Target, a bacterial arsenate reductase: MVTVYEKRTCTTCRQLSALLAERGVDAERVEYHVEGLREDELRELLRKAGLRPSQALRMREDGAGELAAAGDEEAIVAAMVARPELLQRPIVVNGDRAVLARPVERVLEIL

Starting nanobody, numbered sequentially along its chain: QVQLQESGGGLVQPGGSLRLSCAASGTDFANFDLGWYRQAPGKERELVASIYHDGKTLYAESVEGRFTISRDNVKNTLYLQMNSLKPEDTAMYYCRDYNYDSWGQGTQVTVSS

Predicted complex (target, then binder):
């Protein structure tokens, strides 16, 4: 069983759900934009995925460009905790491994 | 804002080669993950290859061994070298920036006798 950090209206998240269902993979789903993200949870997620905070920004969100340009990774962490929608999705966790599933096929690296 | 512009498509015979380019502007190119997709008439857009900020790559099974994705972080340009082209490679090819969810306009590749 994997854990999927997602937003249900996201097209990529729906494509990932279809792939996991086709492969018979059970998933616990976390709507992090509603439930929020603790800082320790976010740091662990990024560590498992091998991502710096700047590499995980959803650049379509208002303010993301300014955060990226400022070059302060700790400020990006604080911003994501305050506004979880700044975190790009879907992120899939399987034990000690995680990926940002863009494209969705990347999930196959950690199944 | 990210703008992506593909080039290098054209008409080529089976077994031939083409090199596609995607020029990117207005982005932190080296820090982001990128990919090539293609769409044949009447089909859904499908992944061809991805290249990540750490240099790792992912290829669709149908193109592995024939296509090579690469990037030039100085010129902010993504490349797709396509060798041993087959008629089934005929499609509109798009580059994509995964961080912005941005797509280029596409460049047509036609493989025909």
């Amino acid at each position: 069983m994997v854990t999927v950090y997602e937003k249900r209206t996201c097209t990529t998240c729906r494509q990932l759900s279809a792939l996991l269902a086709e492969r018979g993979v059970d998933a616990e789903r976390v709507e992090y934009h509603v439930e929020g993200l603790r800082e320790d949870e976010l740091r662990e997620l990024l560590r498992k995925a091998g991502l710096r905070p700047s590499q995980a920004l959803r650049m379509r969100e208002d303010g993301a460009g300014e955060l990226a340009a400022a070059g302060d990774e700790e400020a990006i962490v604080a911003a994501m905790v305050a506004r979880p929608e700044l975190l790009q999705r879907p992120i899939v966790v399987n034990g000690d491994r995680a990926v940002l599933a863009r494209p969705v096929e990347r999930v196959l690296e950690i199944l | 804002q990210v703008q992506l512009q593909e080039s290098g498509g054209g008409l080529v015979q089976p077994g031939g080669s083409l090199r596609l380019s995607c020029a990117a502007s207005g982005t932190d190119f080296a820090n982001f993950d990128l990919g090539w997709y293609r769409q044949a008439p009447g089909k859904e857009r499908e992944l061809v290859a991805s290249i990540y900020h750490d240099g790792k790559t992912l290829y669709a099974e149908s193109v592995e061994g024939r296509f090579t994705i690469s990037r030039d972080n100085v010129k902010n340009t993504l490349y797709l070298q396509m060798n041993s082209l087959k008629p089934e490679d005929t499609a509109m090819y798009y580059c994509r920036d995964y961080n912005y969810d941005s797509w280029g306009q596409g460049t047509q590749v036609t493989v025909s006798s």

All structures and binding effects here are model predictions, and experiments could show otherwise.

## Variant 1: S50

Does swapping S to N at binder position 50, in CDR2, compromise recognition of the target?

Result: Yes, predicted recognition is severely compromised. The binder's S50 only grazes target P103, and with N in its place no reliable binding pose emerges. One inference is that a larger polar side chain does not fit here. The starting design remains the reference, the best design so far.

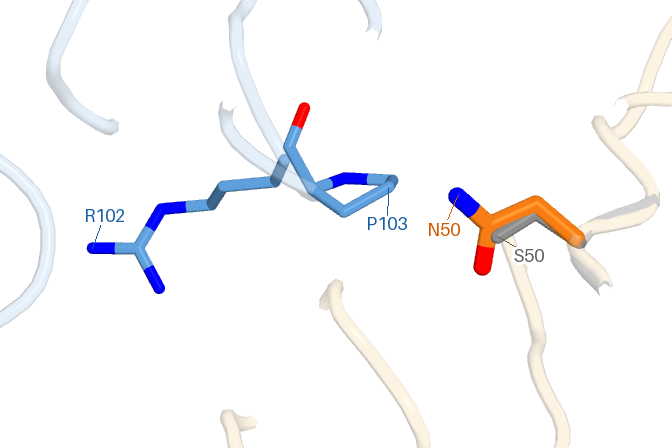
S (gray) to N (orange) at binder position 50, with the variant overlaid on the reference pose and target R102 and P103 in blue. The close-ups each come from a single predicted structure, whose polar contacts are dashed; the discussion ignores those that don't recur across predictions.

## Variant 2: Y100

What is the net effect on binding of swapping Y to W at position 100, in the reference's CDR3?

Result: A net gain in predicted binding. Both residues rest against target M59 and hydrogen bond through their backbone to target R60. These unchanged contacts do not explain the gain, though the broader ring may cover the nonpolar methionine better. W100 is carried forward in the new reference.

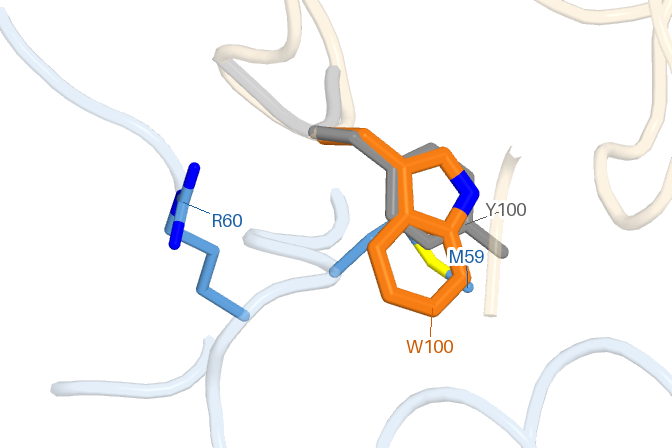
Y to W at binder position 100, with target M59 and R60.

## Variant 3: F32

Is the variant with F to Y at position 32, in CDR1, a stronger binder than the reference?

Result: No, it is predicted to be weaker. Binder F32 lies against target M59, whereas Y32 makes no lasting contact, and binder N99 loses its hydrogen bond to the backbone of target Q55. The added hydroxyl probably suits this nonpolar spot poorly. F32 stays.

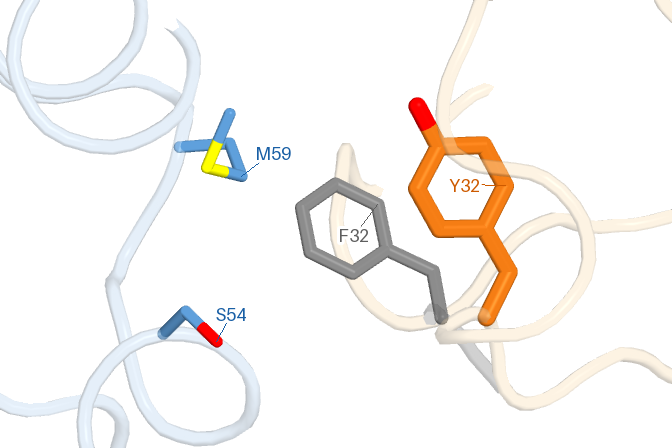
F to Y at binder position 32, with target S54 and M59.

## Variant 4: N99

What verdict would you give N to T at position 99, in CDR3, for binding the target?

Result: Very unfavourable; predicted binding falls sharply. Binder N99 hydrogen bonds to the backbone of target Q55 and pairs backbone to backbone with target M59. The T99 variant cannot be placed on the target with confidence. Threonine branches close to the main chain, which may crowd or distort that pairing. The swap is dropped.

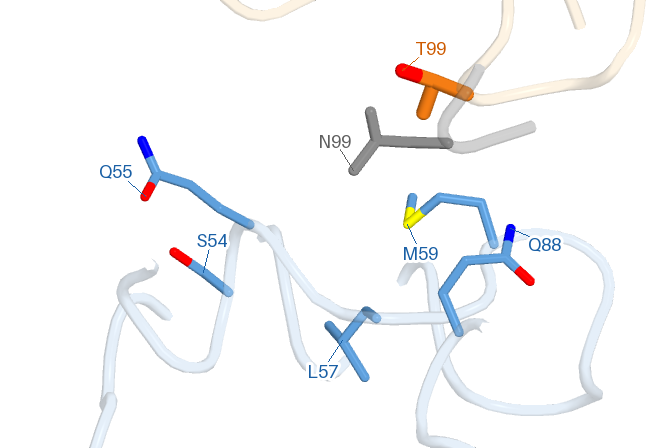
N to T at binder position 99, with target S54, Q55, L57, M59 and Q88.

## Variant 5: H53

Does H to N at binder position 53, in CDR2, compromise recognition of the target?

Result: Yes, modelled recognition suffers greatly. Binder H53 both hydrogen bonds to target Q55 and leans on it, while N53 hardly reaches it. Binder N31 also loses its contacts with target S54 and Q55, and a new salt bridge from binder D54 to target R106 does not compensate. The histidine ring may hold this polar cluster in shape, and it is retained.

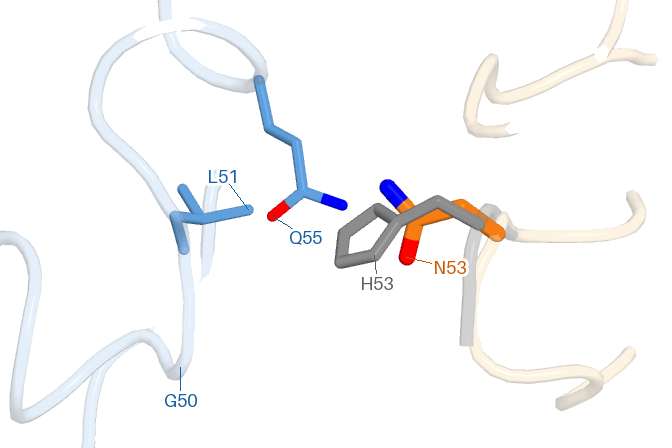
H to N at binder position 53, with target G50, L51 and Q55.

## Variant 6: F32

What is the net effect on binding when the reference takes F to L at position 32?

Result: A large net loss in predicted binding. Binder F32 sits against target M59, but the leucine variant has no dependable pose. Since leucine is also nonpolar, the position seems to need the reach or flat shape of the phenyl ring. The reference is unchanged.

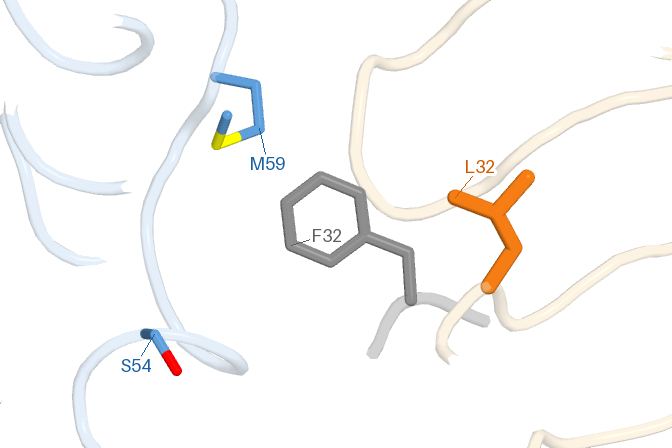
F to L at binder position 32, with target S54 and M59.

## Variant 7: Y98

Is the variant with Y to L at position 98, in CDR3, a stronger binder than the reference?

Result: No, it is predicted to be far weaker. Binder Y98 lies against target R102 and P103, and its backbone hydrogen bonds to target Q88. With L98, the binding pose is uncertain. Arginine and proline both pack well on aromatic faces, which a branched leucine probably cannot imitate. The swap is discarded.

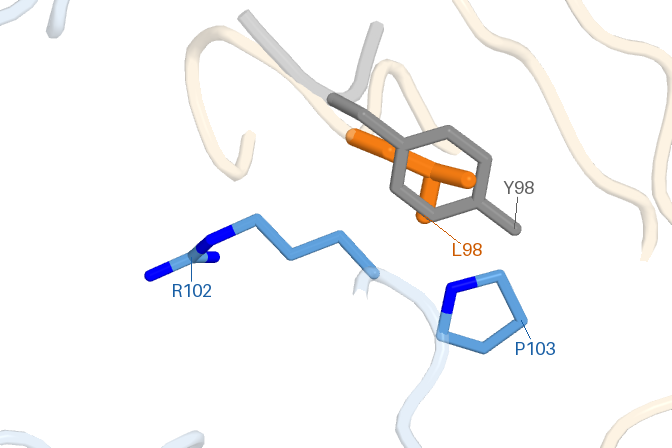
Y to L at binder position 98, with target R102 and P103.

## Variant 8: N31

What verdict would you give N to A at position 31, in CDR1, for binding the target?

Result: Strongly unfavourable; computed binding drops steeply. Binder N31 hydrogen bonds to target R52, S54 and Q55 and also nestles against Q55. Alanine has no side-chain donor or acceptor, and its variant finds no convincing pose, suggesting that the amide anchors this loop. N31 is kept.

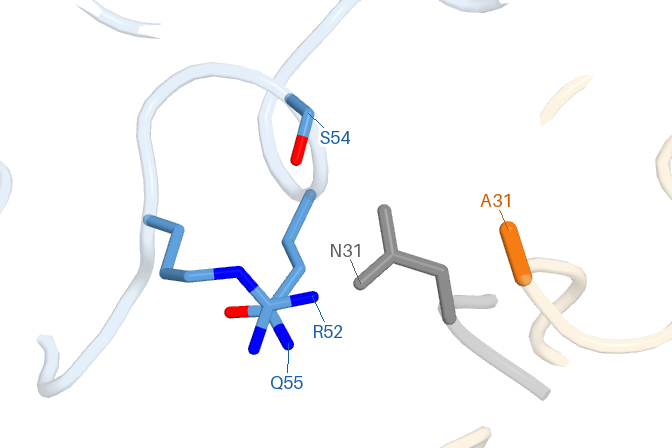
N to A at binder position 31, with target R52, S54 and Q55.

## Variant 9: Y98

Does Y to F at binder position 98 compromise recognition of the target?

Result: No, predicted recognition improves. F98 preserves the packing against target R102 and P103 and the backbone hydrogen bond to target Q88. Elsewhere, binder L47 gains contact with target E105, binder S50 settles against target P103 as binder L58 leaves it, and binder D101 hydrogen bonds to target Q88.

Taken with the leucine variant, this suggests that the ring is what matters, and that removing the hydroxyl lets its neighbours fit more closely. F98 joins W100 in the reference.

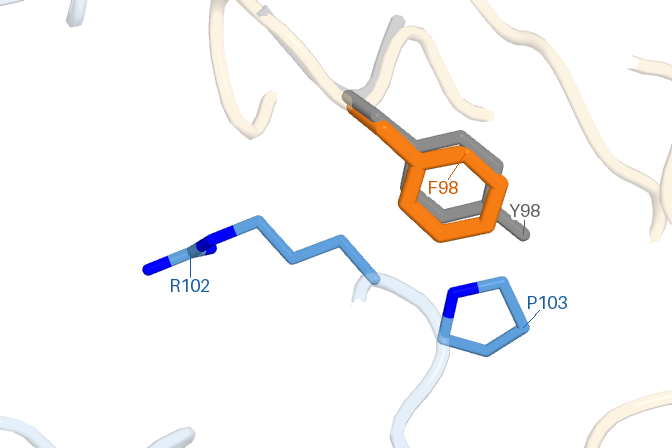
Y to F at binder position 98, with target R102 and P103.

## Variant 10: N31

What is the net effect on binding of N to L at position 31 of the reference?

Result: A large net loss in modelled binding. Leucine is close to asparagine in size but cannot form its side-chain hydrogen bonds in the patch of target R52, S54 and Q55, and no trustworthy pose results. Filling the space appears insufficient without the polar group. The reference keeps N31.

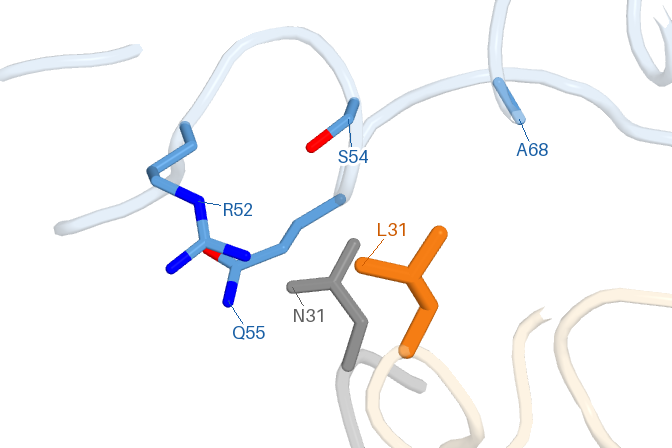
N to L at binder position 31, with target R52, S54, Q55 and A68.

## Variant 11: D101

Is the variant with D to E at position 101, in CDR3, a stronger binder than the reference?

Result: No, it is predicted to be about equivalent. Like D101, binder E101 contacts target R60, hydrogen bonds to target Q88 and forms a salt bridge with target R102, but it lacks the bridge to target R58.

Elsewhere, binder D54 gains a salt bridge with target R106, and binder N31 trades its hydrogen bond to target S54 for a backbone one to target Q55. Binder F98 and N99 lose their backbone bonds to target Q88 and M59, respectively. Gains and losses seem to cancel, and D101 stays.

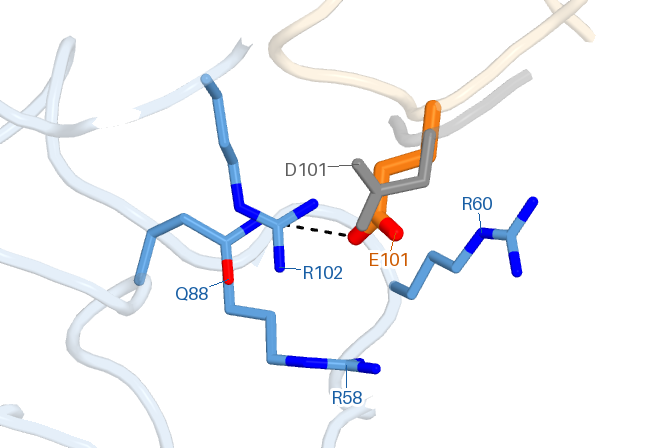
D to E at binder position 101, with target R58, R60, Q88 and R102.

## Variant 12: N99

What verdict would you give N to G at binder position 99 for binding the target?

Result: Neutral; predicted binding is essentially flat. G99 keeps the backbone pairing with target M59 but gives up the hydrogen bond to target Q55. Binder N31 also loses its bond to that glutamine, while binder F32 comes to rest against it. Binder Y52 exchanges contact with target P103 for a hydrogen bond to target E109.

The N99 side chain thus looks dispensable, so the loss with threonine more likely reflects its branched shape than the missing amide. The reference still carries N99.

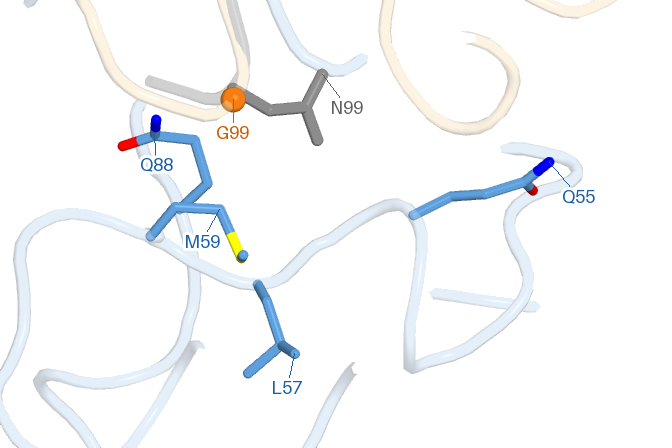
N to G at binder position 99, with target Q55, L57, M59 and Q88.

## Variant 13: L58

Does L to V at binder position 58, in CDR2, compromise recognition of the target?

Result: Yes, predicted recognition is compromised. Binder L58 lies against target E105, whereas V58 merely brushes target E109. Binder F98 and D101 also lose their hydrogen bonds to target Q88. Valine may be too short to support the binder against this helix, so L58 is retained.

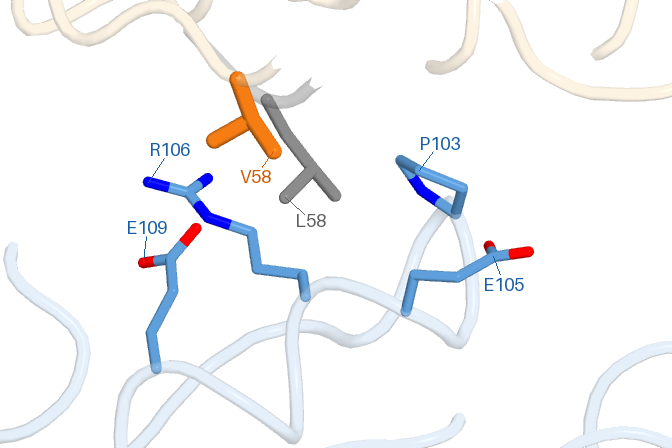
L to V at binder position 58, with target P103, E105, R106 and E109.

## Variant 14: Y52

What is the net effect on binding of Y to M at position 52, in the reference's CDR2?

Result: A net gain in computed binding. Binder Y52 contacts target P103 and R106, while M52 keeps only the contact with R106. A salt bridge also appears between binder K56 and target E109. The slimmer, flexible methionine may follow the arginine's nonpolar stem while letting that charge pair form. M52 enters the reference alongside F98 and W100.

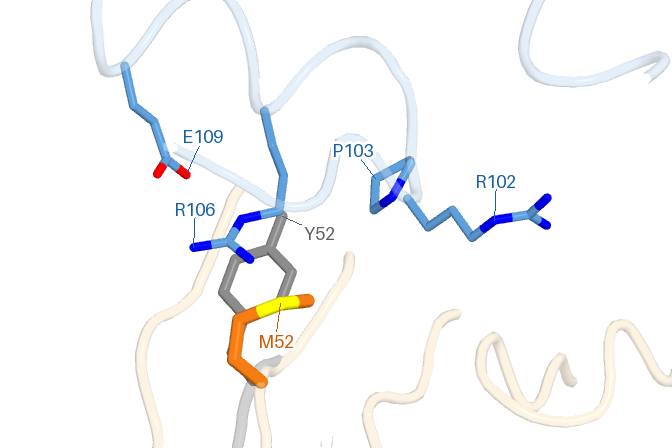
Y to M at binder position 52, with target R102, P103, R106 and E109.

## Variant 15: N31

Is the variant with N to F at position 31 a stronger binder than the reference?

Result: No, it is expected to be much weaker. The hydrogen bonds from binder N31 to target R52, S54 and Q55 vanish, and F31 makes no stable contact in return. Binder F98 loses its bond to target Q88, and binder N99 its bonds to target Q55 and M59. As with alanine and leucine, the missing amide is the likely cause. The swap is not kept.

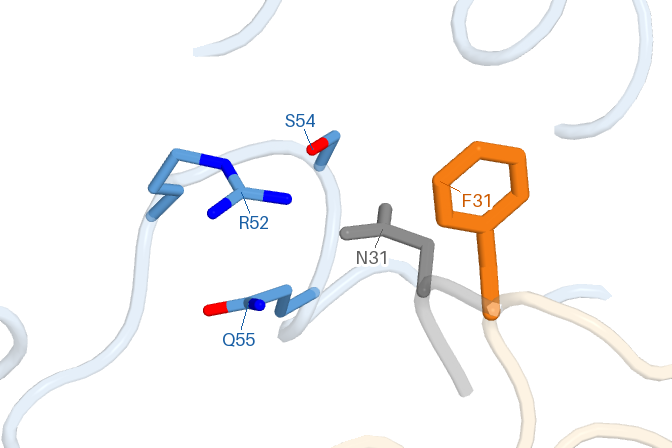
N to F at binder position 31, with target R52, S54 and Q55.

## Variant 16: S50

What verdict would you give S to E at binder position 50 for binding the target?

Result: Highly unfavourable; predicted binding goes far down. In the reference, binder S50 sits against target P103, but the E50 variant has no well-supported pose. Crowding would account for both this result and the asparagine one, and repulsion from target E105 might add to it here. S50 remains.

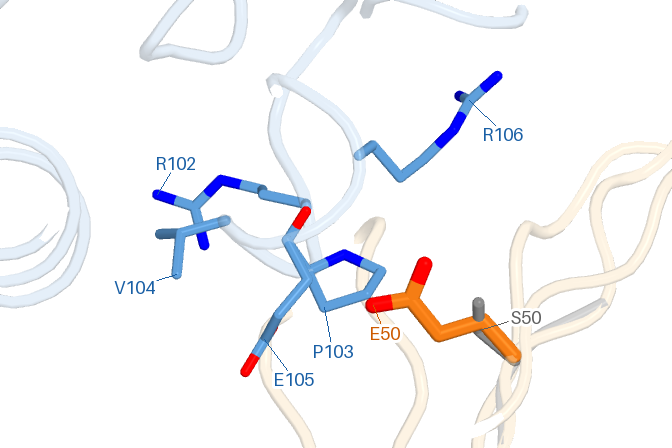
S to E at binder position 50, overlaid on the reference pose, with target R102 through R106.

## Variant 17: F32

Does F to Y at binder position 32 compromise recognition now that the reference also carries M52 and F98?

Result: Yes, and this time the predicted loss is large. Y32 again fails to keep the contact with target M59, and binder N99 again loses its bond to the backbone of target Q55. Binder N31 also stops packing against that glutamine. A loss in both backgrounds suggests that the hydroxyl itself is poorly tolerated. F32 stays.

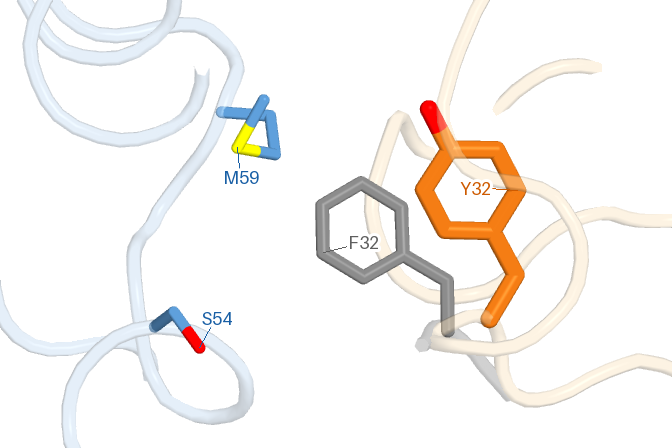
F to Y at binder position 32, with target S54 and M59.

## What the target wants from a binder

The best design combines Y to M at position 52, Y to F at position 98 and Y to W at position 100. It is predicted to bind far better than the starting nanobody, and its interface is modelled with confidence.

Final sequence: QVQLQESGGGLVQPGGSLRLSCAASGTDFANFDLGWYRQAPGKERELVASIMHDGKTLYAESVEGRFTISRDNVKNTLYLQMNSLKPEDTAMYYCRDFNWDSWGQGTQVTVSS

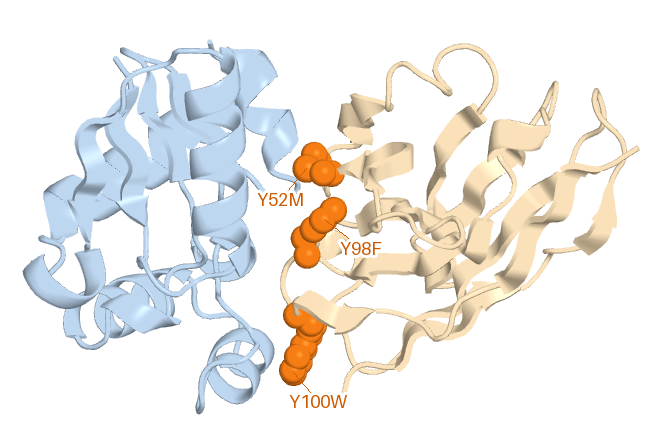
The final complex, with the target pale blue, the binder pale orange and the swapped side chains M52, F98 and W100 as orange spheres.

At the polar patch of target R52, S54 and Q55, the predictions favour hydrogen bonding from binder N31, supported by H53. Against target M59 they favour aromatic rings, F at binder position 32 and W at 100, with backbone pairing from N or G at 99.

Target R102 and P103 are best matched by a plain phenyl ring at binder position 98. An acidic residue at 101, either D or E, pairs with the charge of target R102. Along target P103 to E109, the predictions favour the binder's small S50, flexible M52 and longer L58, with binder K56 meeting target E109.

The swaps predicted to weaken binding show what to avoid: nonpolar residues at binder position 31, tyrosine at 32, leucine in place of the ring at 32 or 98, larger polar residues at 50, asparagine at 53, valine at 58 and threonine at 99.